Side-chain choices for a nanobody against a Pseudomonas DUF6957 protein

An arginine stands out at this site on the DUF6957 domain-containing protein from Pseudomonas. It shares a loop with a tryptophan and a glutamine, with a strand aspartate and several hydrophobic helix residues nearby.

Target sequence: MNEIKARLAGPALHMPGVKLDVEDAIEQVKERYPGRSHCVVSDWVWLDLAAPEEVLQGIRAQGQQPVMILAFNALYDSLDSDISESWVRTQPMVEFSDSKFFVTAHTVYVLVGDGQRRRMQLSTVLKVF

Starting nanobody: QVQLQESGGGLVQPGGSLRLSCAASGFTFSDYEMYWVRQAPEKGLEWVSTIWLDGNTKYYKDSVKGRFTVSRDNAKNTLYLQMNSLKPEDAAQYYCARFFDRLSRRDNPAYRGQGTQVTVSS

This is the structural model for those sequences.
């Protein structure tokens, strides 16, 4: 389970999160983002992406921000009932709301519990995760 | 439905070249980073290359760097892998794969095609 997590290196900051059980998280995301694919995750890392400026501007031009989530515990996935080997690396963030909803172009991630915050080269993310 | 169809494999001599193609349909191709992975007989899947949405940010397994070039044409919904200076250890079934957040394991991608066979022999 933590083999992928062991690939993380370098400094991390603690990032406080929300305490929310899975059933309540599902209810809240369905209310806030009806009809959207969603995933409840814990043991998450907020990744601030470093890249050449032209790459960062390309992300922003698509209505996104250069941030991803890497999560090592998927608690619920609206698209897949089999989550036994589950870790997640998201696409770039479209928005973050209510201290827990990490929205990508295709999925709303509900971040539960505390996590970490790290800065990482996009090249490293794409190479390793 | 997501569909990926690889083509362009074949038999080639060591030092030769092949160009693989992957036709994508059923999703907005330009929204997704894409992978090439391969599988040799009696071995697991092996990540070969990743290309970002922009078509310019690209990464390769160390053993193929300088020999393989990944590219994409977002207007044609097509992913390519140019393979030069092929070696016997490159022989494998090659698959293109689409990133999907939840199931984006480069060594076990959820969305991949049927593959195309590359054989390298003298």

Nothing here is measured: the structures are predictions, and every judgement about binding is drawn from them. Numbering runs sequentially along each chain, with no antibody scheme.

At the start, the binder's Glu33 in CDR1 forms a salt bridge with that arginine, Arg89. Its CDR2 residues Trp52 and Tyr59 cover the patch around target Leu126, while CDR3 reaches target Asp77. Each design is made from the current lead, initially this nanobody, and compared with it.

The first design puts isoleucine in place of Arg102 and leucine in place of Arg105, both in CDR3. Arg102 forms a salt bridge with target Asp77, while Arg105 has no regular partner. The pair is expected to hurt badly and is dropped. No reliable complex emerges, possibly because isoleucine offers the aspartate neither a charge nor a hydrogen bond.

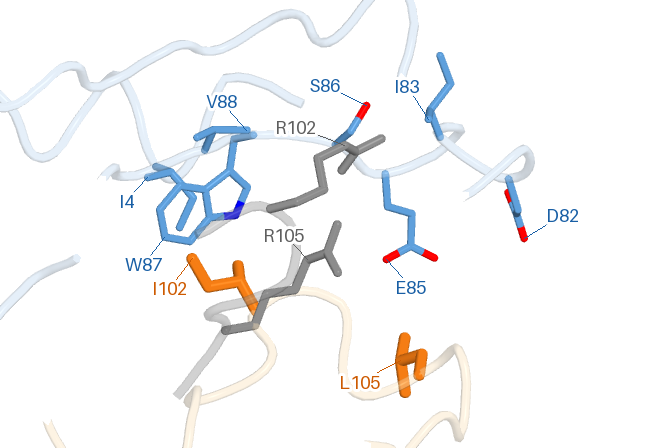
Ile102 and Leu105 overlaid on the earlier pose near target Ile83 and Trp87, with old side chains gray, new ones orange and target residues blue. In every panel, a dashed line is a polar contact in that particular model; the description keeps to bonds found in a majority of the models.

Next come glutamine in place of Leu53 in CDR2 and, in CDR3, arginine in place of Asp101, histidine in place of Arg102 and methionine in place of Arg105. Asp101 touches target Thr90 and hydrogen-bonds to Tyr109, Arg102 pairs with target Asp77, and the other two lack steady contacts. By the model, this design is more likely to bind, and it becomes the current lead. In a shifted pose, Arg101 takes over the salt bridge to Asp77 and bonds to target Ser37 and Thr107, while His102 also hydrogen-bonds to Asp77. Met105 rests on target Trp87, and Gln53 grazes target Gln91. The richer polar network may explain the gain, though no single replacement can be credited.

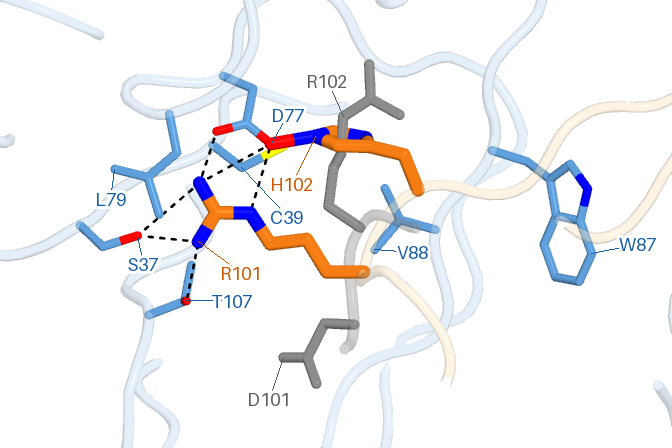
His102 and Arg101 with target Ser37, Asp77, Val88 and Thr107.

Another design has serine in place of Tyr32 in CDR1, threonine in place of Gln53, valine in place of Arg101 and tyrosine in place of His102. The first two brush target Gln91, with Tyr32 also near His106, and the latter two hold target Asp77. The model makes binding far less likely, so the lead stands. The nanobody has no dependable placement, perhaps because both partners of the aspartate change at once.

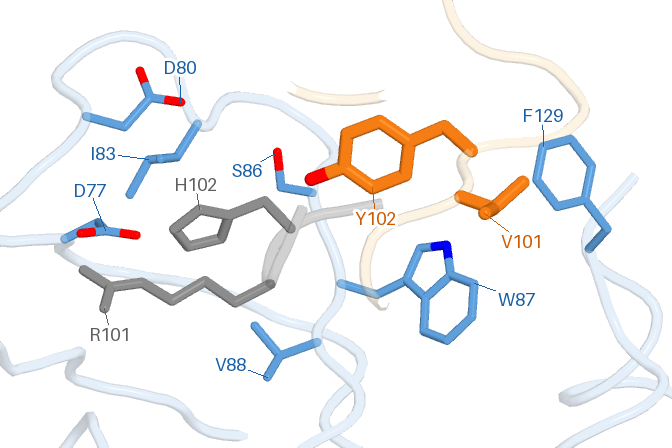
Tyr102 and Val101 overlaid on the earlier pose near target Asp77, Ile83 and Trp87.

Within CDR3, try tryptophan in place of Phe99, aspartate in place of Arg101, valine in place of His102 and leucine in place of Met105. Phe99 lies against target Phe129, Met105 against target Trp87, and the middle pair engage Asp77. This set is expected to hurt severely and is discarded. With no trustworthy structure to inspect, losing the hydrogen-bond donors to Asp77 is only a plausible cause.

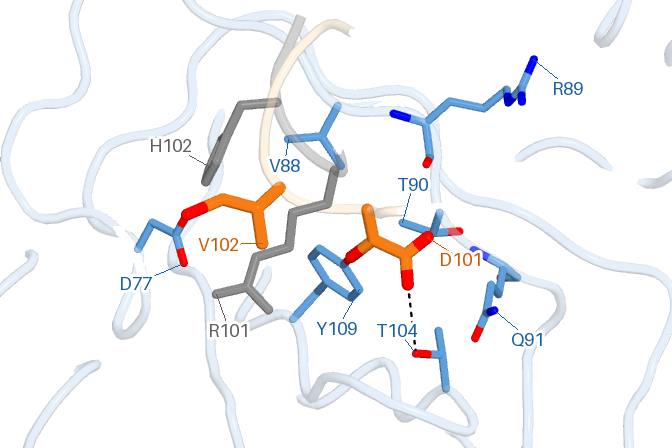
Asp101 and Val102 with target Asp77, Arg89 and Tyr109.

Now take threonine in place of Phe100 and aspartate in place of Arg101. Phe100 has no lasting contact, whereas Arg101 meets target Ser37, Asp77, Leu79 and Thr107. The change is expected to help, and both replacements carry forward. Thr100 still has no steady partner, and Asp101 makes a backbone hydrogen bond with target Tyr109. His102 picks up Ser37, Leu79 and Thr107, although binder Leu103 lets go of target Trp87. Histidine seems able to fill the arginine's place, but the two replacements' effects cannot be separated.

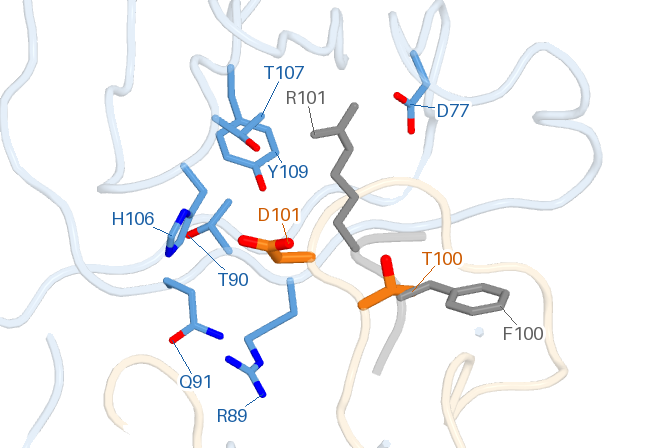
Asp101 and Thr100 with target Asp77, Thr107 and Tyr109.

The following design uses proline in place of His102 and arginine in place of Met105. His102 now hydrogen-bonds to target Ser37, Asp77 and Thr107, while Met105 only skims target Ser86 and Trp87. Binding becomes much less likely in the model, and the lead is unchanged. No convincing arrangement is found. Proline cannot donate those bonds and restricts the backbone, either of which could matter.

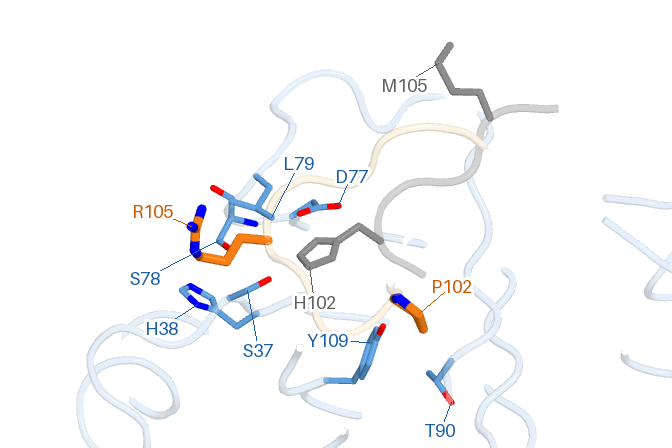
Pro102 and Arg105 overlaid on the earlier pose near target Ser37, Asp77 and Leu79.

Over in CDR2, isoleucine goes in place of Thr57, which sits against Val55 on a target helix. This is expected to hurt, so threonine stays. Ile57 still touches Val55, and binder Arg106 gains a bond to the backbone of target Asp82, but binder Thr50 loses its bond to the backbone of target Leu126. The larger side chain may nudge CDR2 out of position.

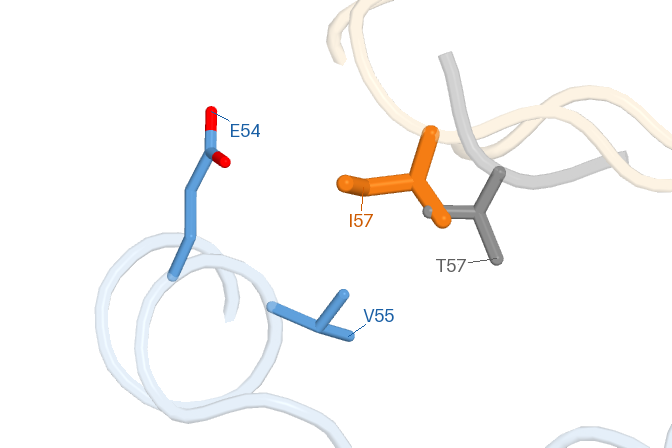
Ile57 with target Glu54 and Val55.

A broader design combines asparagine in place of Thr57, leucine in place of Phe99, isoleucine in place of His102 and arginine in place of Met105. On the target, Thr57 touches Val55, Phe99 meets Trp87, Arg89 and Phe129, His102 occupies the Asp77 pocket, and Met105 skims Trp87. By the model it is far less likely to bind, and it is set aside. Its placement is uncertain, but removing both an aromatic face and histidine's hydrogen bonds could account for that.

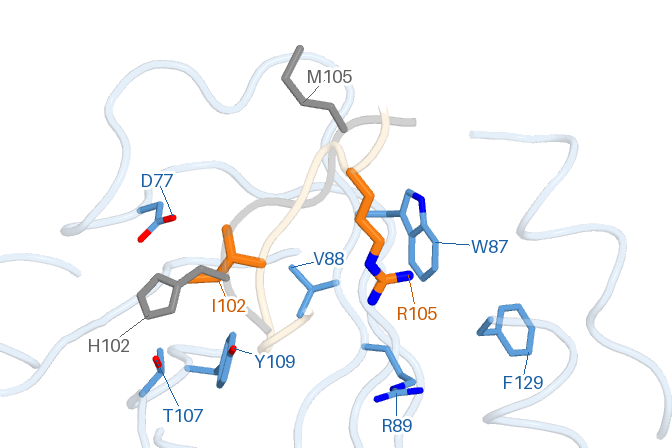
Ile102 and Arg105 with target Asp77, Trp87 and Arg89.

Then serine goes in place of each of Asp31, His102 and Asn108, with isoleucine in place of Thr57. Asp31 in CDR1 bonds to target His106, Asn108 in CDR3 grazes target Phe129, and the others sit as before. The combination is expected to hurt greatly and is not kept. The nanobody shifts: Ser31 bonds to target Gln62, Ile57 touches target Val55 and Leu122, Ser102 makes only glancing contacts, and Ser108 has no steady ones. Framework residues Val37 and Trp47 leave Phe129. Serine may be too short to stand in for histidine.

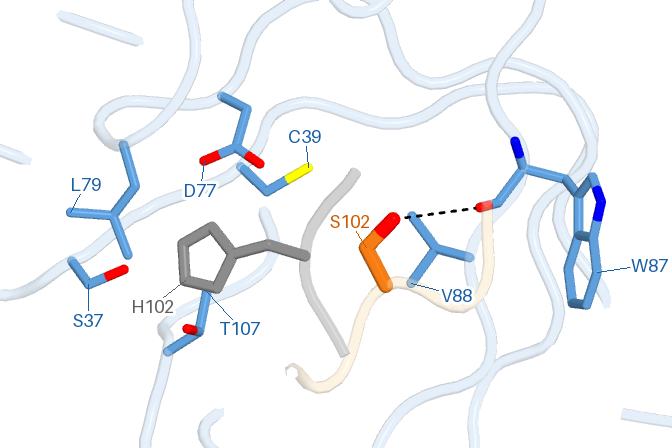
Ser102 with target Ser37, Asp77, Trp87 and Thr107.

Consider lysine in place of Asp31, isoleucine in place of Thr50 in CDR2, glycine in place of Phe99 and phenylalanine in place of Asp101. The polar originals bond to target His106, Leu126 and Tyr109 respectively, and Phe99 lies against the Arg89 loop. The model rates binding much less likely, leaving the lead as it is. No credible complex results even with His102 present, which suggests that the surrounding contacts matter too.

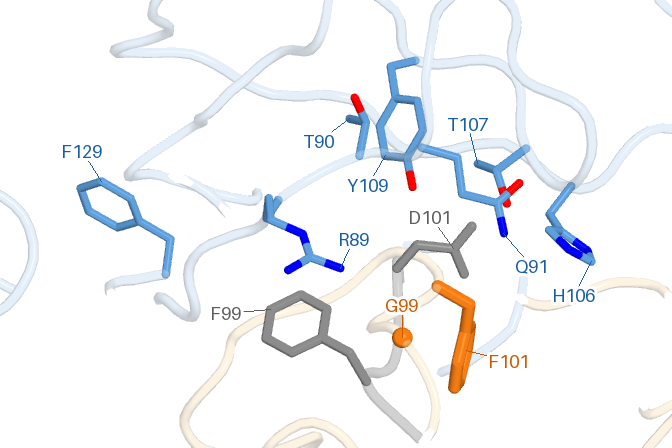
Phe101 and Gly99 with target Arg89, Tyr109 and Phe129.

A single replacement follows, glutamine in place of Glu33. The glutamate pairs with target Arg89, hydrogen-bonds to Gln91 and touches Leu126. This is expected to hurt badly, so Glu33 remains. The model cannot settle on a bound position. Because glutamine keeps nearly the same shape while losing the charge, the salt bridge is probably what counts.

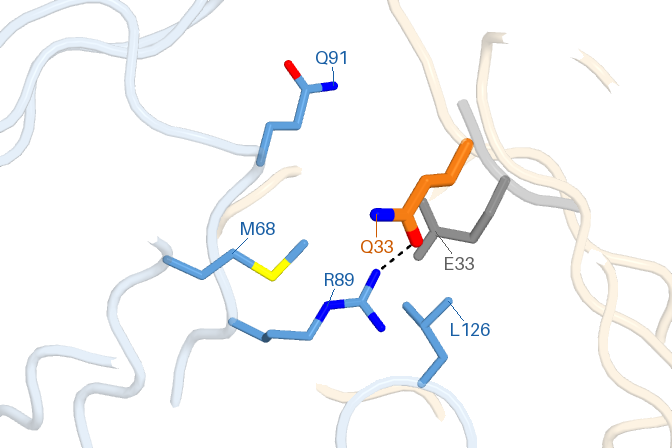
Gln33 with target Met68, Arg89, Gln91 and Leu126.

Back in CDR3, tryptophan goes in place of His102 and arginine in place of Met105, changing the residues at target Asp77 and beside target Trp87. This design is far less likely to bind, by the model, and is passed over. There are no dependable contacts to read. Tryptophan can donate a hydrogen bond, but may be too bulky here.

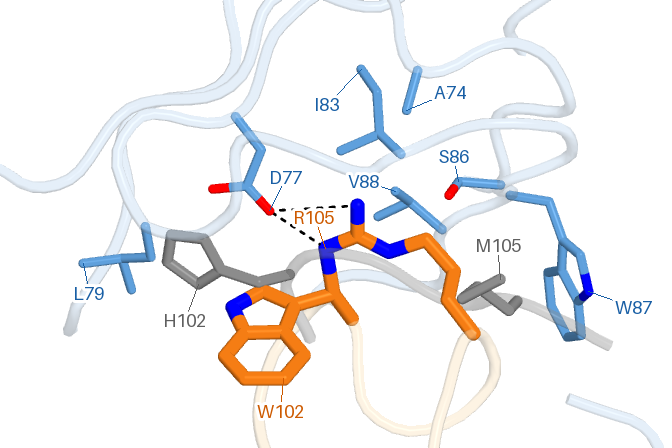
Trp102 and Arg105 with target Asp77, Leu79 and Trp87.

At the same positions, with the same original contacts, another design has valine in place of His102 and leucine in place of Met105. It is expected to hurt a great deal, and neither is retained. In the altered pose, Val102 sits on target Ile83, Leu105 finds no stable partner, and binder Asp31 and Glu33 lose their hydrogen bonds to target His106 and Gln91. A nonpolar residue at 102 apparently cannot anchor the loop at Asp77.

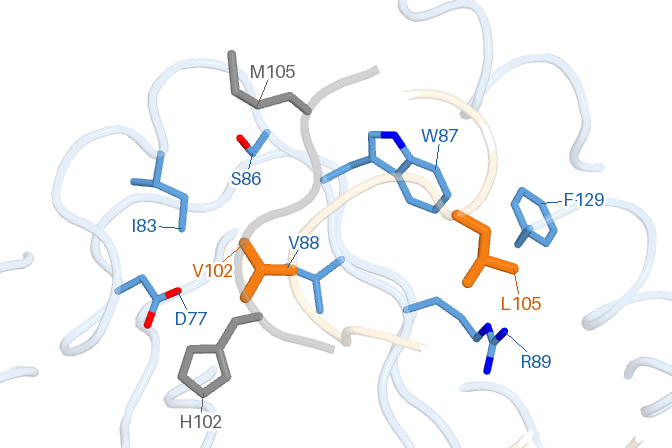
Val102 and Leu105 with target Asp77, Ile83 and Trp87.

In CDR1, serine in place of Tyr32 now appears alone, removing a ring that leans on target His106. By the model, binding is more likely, and this becomes the current lead. Ser32 only brushes target Gln91, but the pose moves: Phe99 reaches Gln91, and Asp101 pairs its backbone with that of target Arg89. Against that, Asp31 loses its bond to His106, and Asp101 approaches the like-charged target Asp77. The smaller residue may let CDR3 settle against the loop, though these mixed contacts do not fully explain the gain.

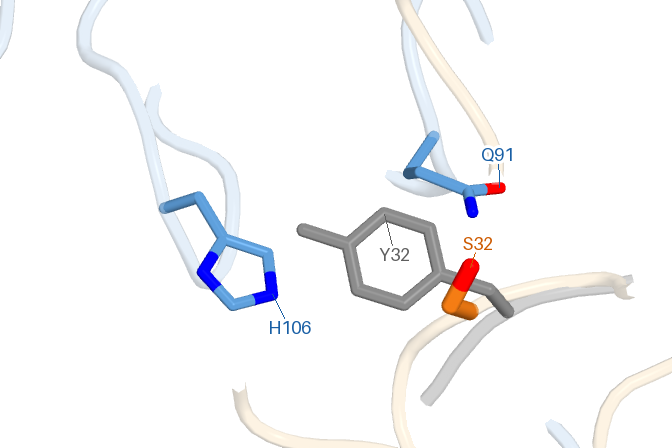
Ser32 with target Gln91 and His106.

From there, a design puts phenylalanine in place of Tyr59 and methionine in place of Phe99. Tyr59 lies along target Ser123, Leu126 and Lys127, and Phe99 against target Arg89 and Gln91. Together they are expected to hurt severely, and the lead holds. No reliable pose is available to show whether the missing hydroxyl, the missing ring or both are responsible.

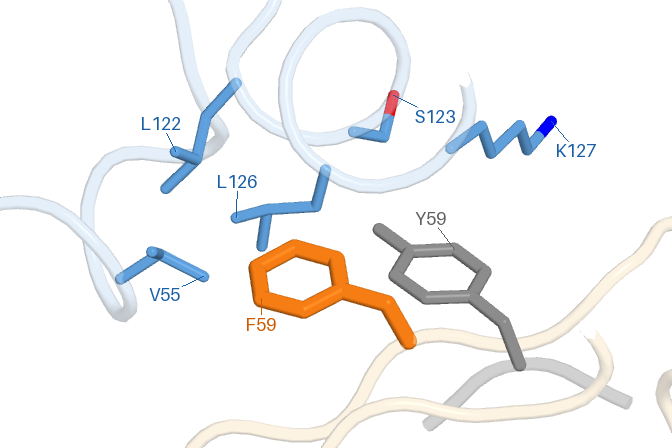
Phe59 with target Ser123, Leu126 and Lys127.

The best design overall carries Ser32, Gln53, Thr100, His102 and Met105, with position 101 back at its starting aspartate. By the model it is far more likely to bind than the start, and its interface is predicted with confidence.

Final sequence: QVQLQESGGGLVQPGGSLRLSCAASGFTFSDSEMYWVRQAPEKGLEWVSTIWQDGNTKYYKDSVKGRFTVSRDNAKNTLYLQMNSLKPEDAAQYYCARFTDHLSMRDNPAYRGQGTQVTVSS

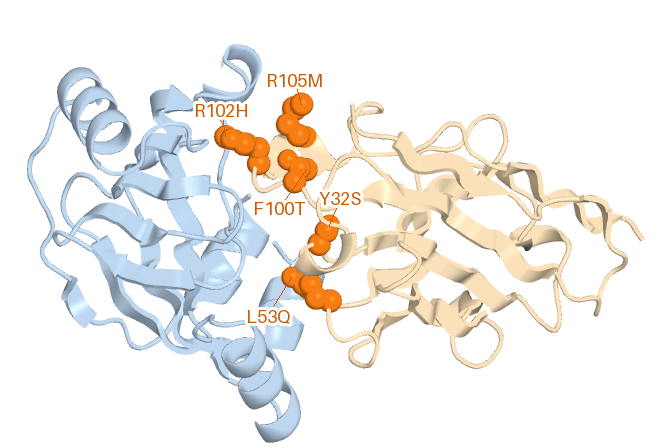
The whole final complex, with the target pale blue, the binder pale orange and side chains that differ from the start as orange spheres.

The predictions favor a binder that meets target Arg89 with a negative charge at position 33 and an aromatic ring at 99, while binder Asp101 and Leu103 make backbone hydrogen bonds along the same target loop. They favor histidine at 102 as a partner for target Asp77, and a small residue, serine, at 32. Binder Trp52 provides broad hydrophobic cover for target Ile59, Met68, Pro92 and Leu126, though it is never varied, and Tyr59 lies along the adjoining helix.

The clearest things to avoid are neutralizing Glu33 and, less severely, putting isoleucine at 57, since each is tested alone. Every design that replaces His102 or Phe99 is also predicted to be much less likely to bind, so both are worth keeping, with the caution that other replacements always accompany theirs.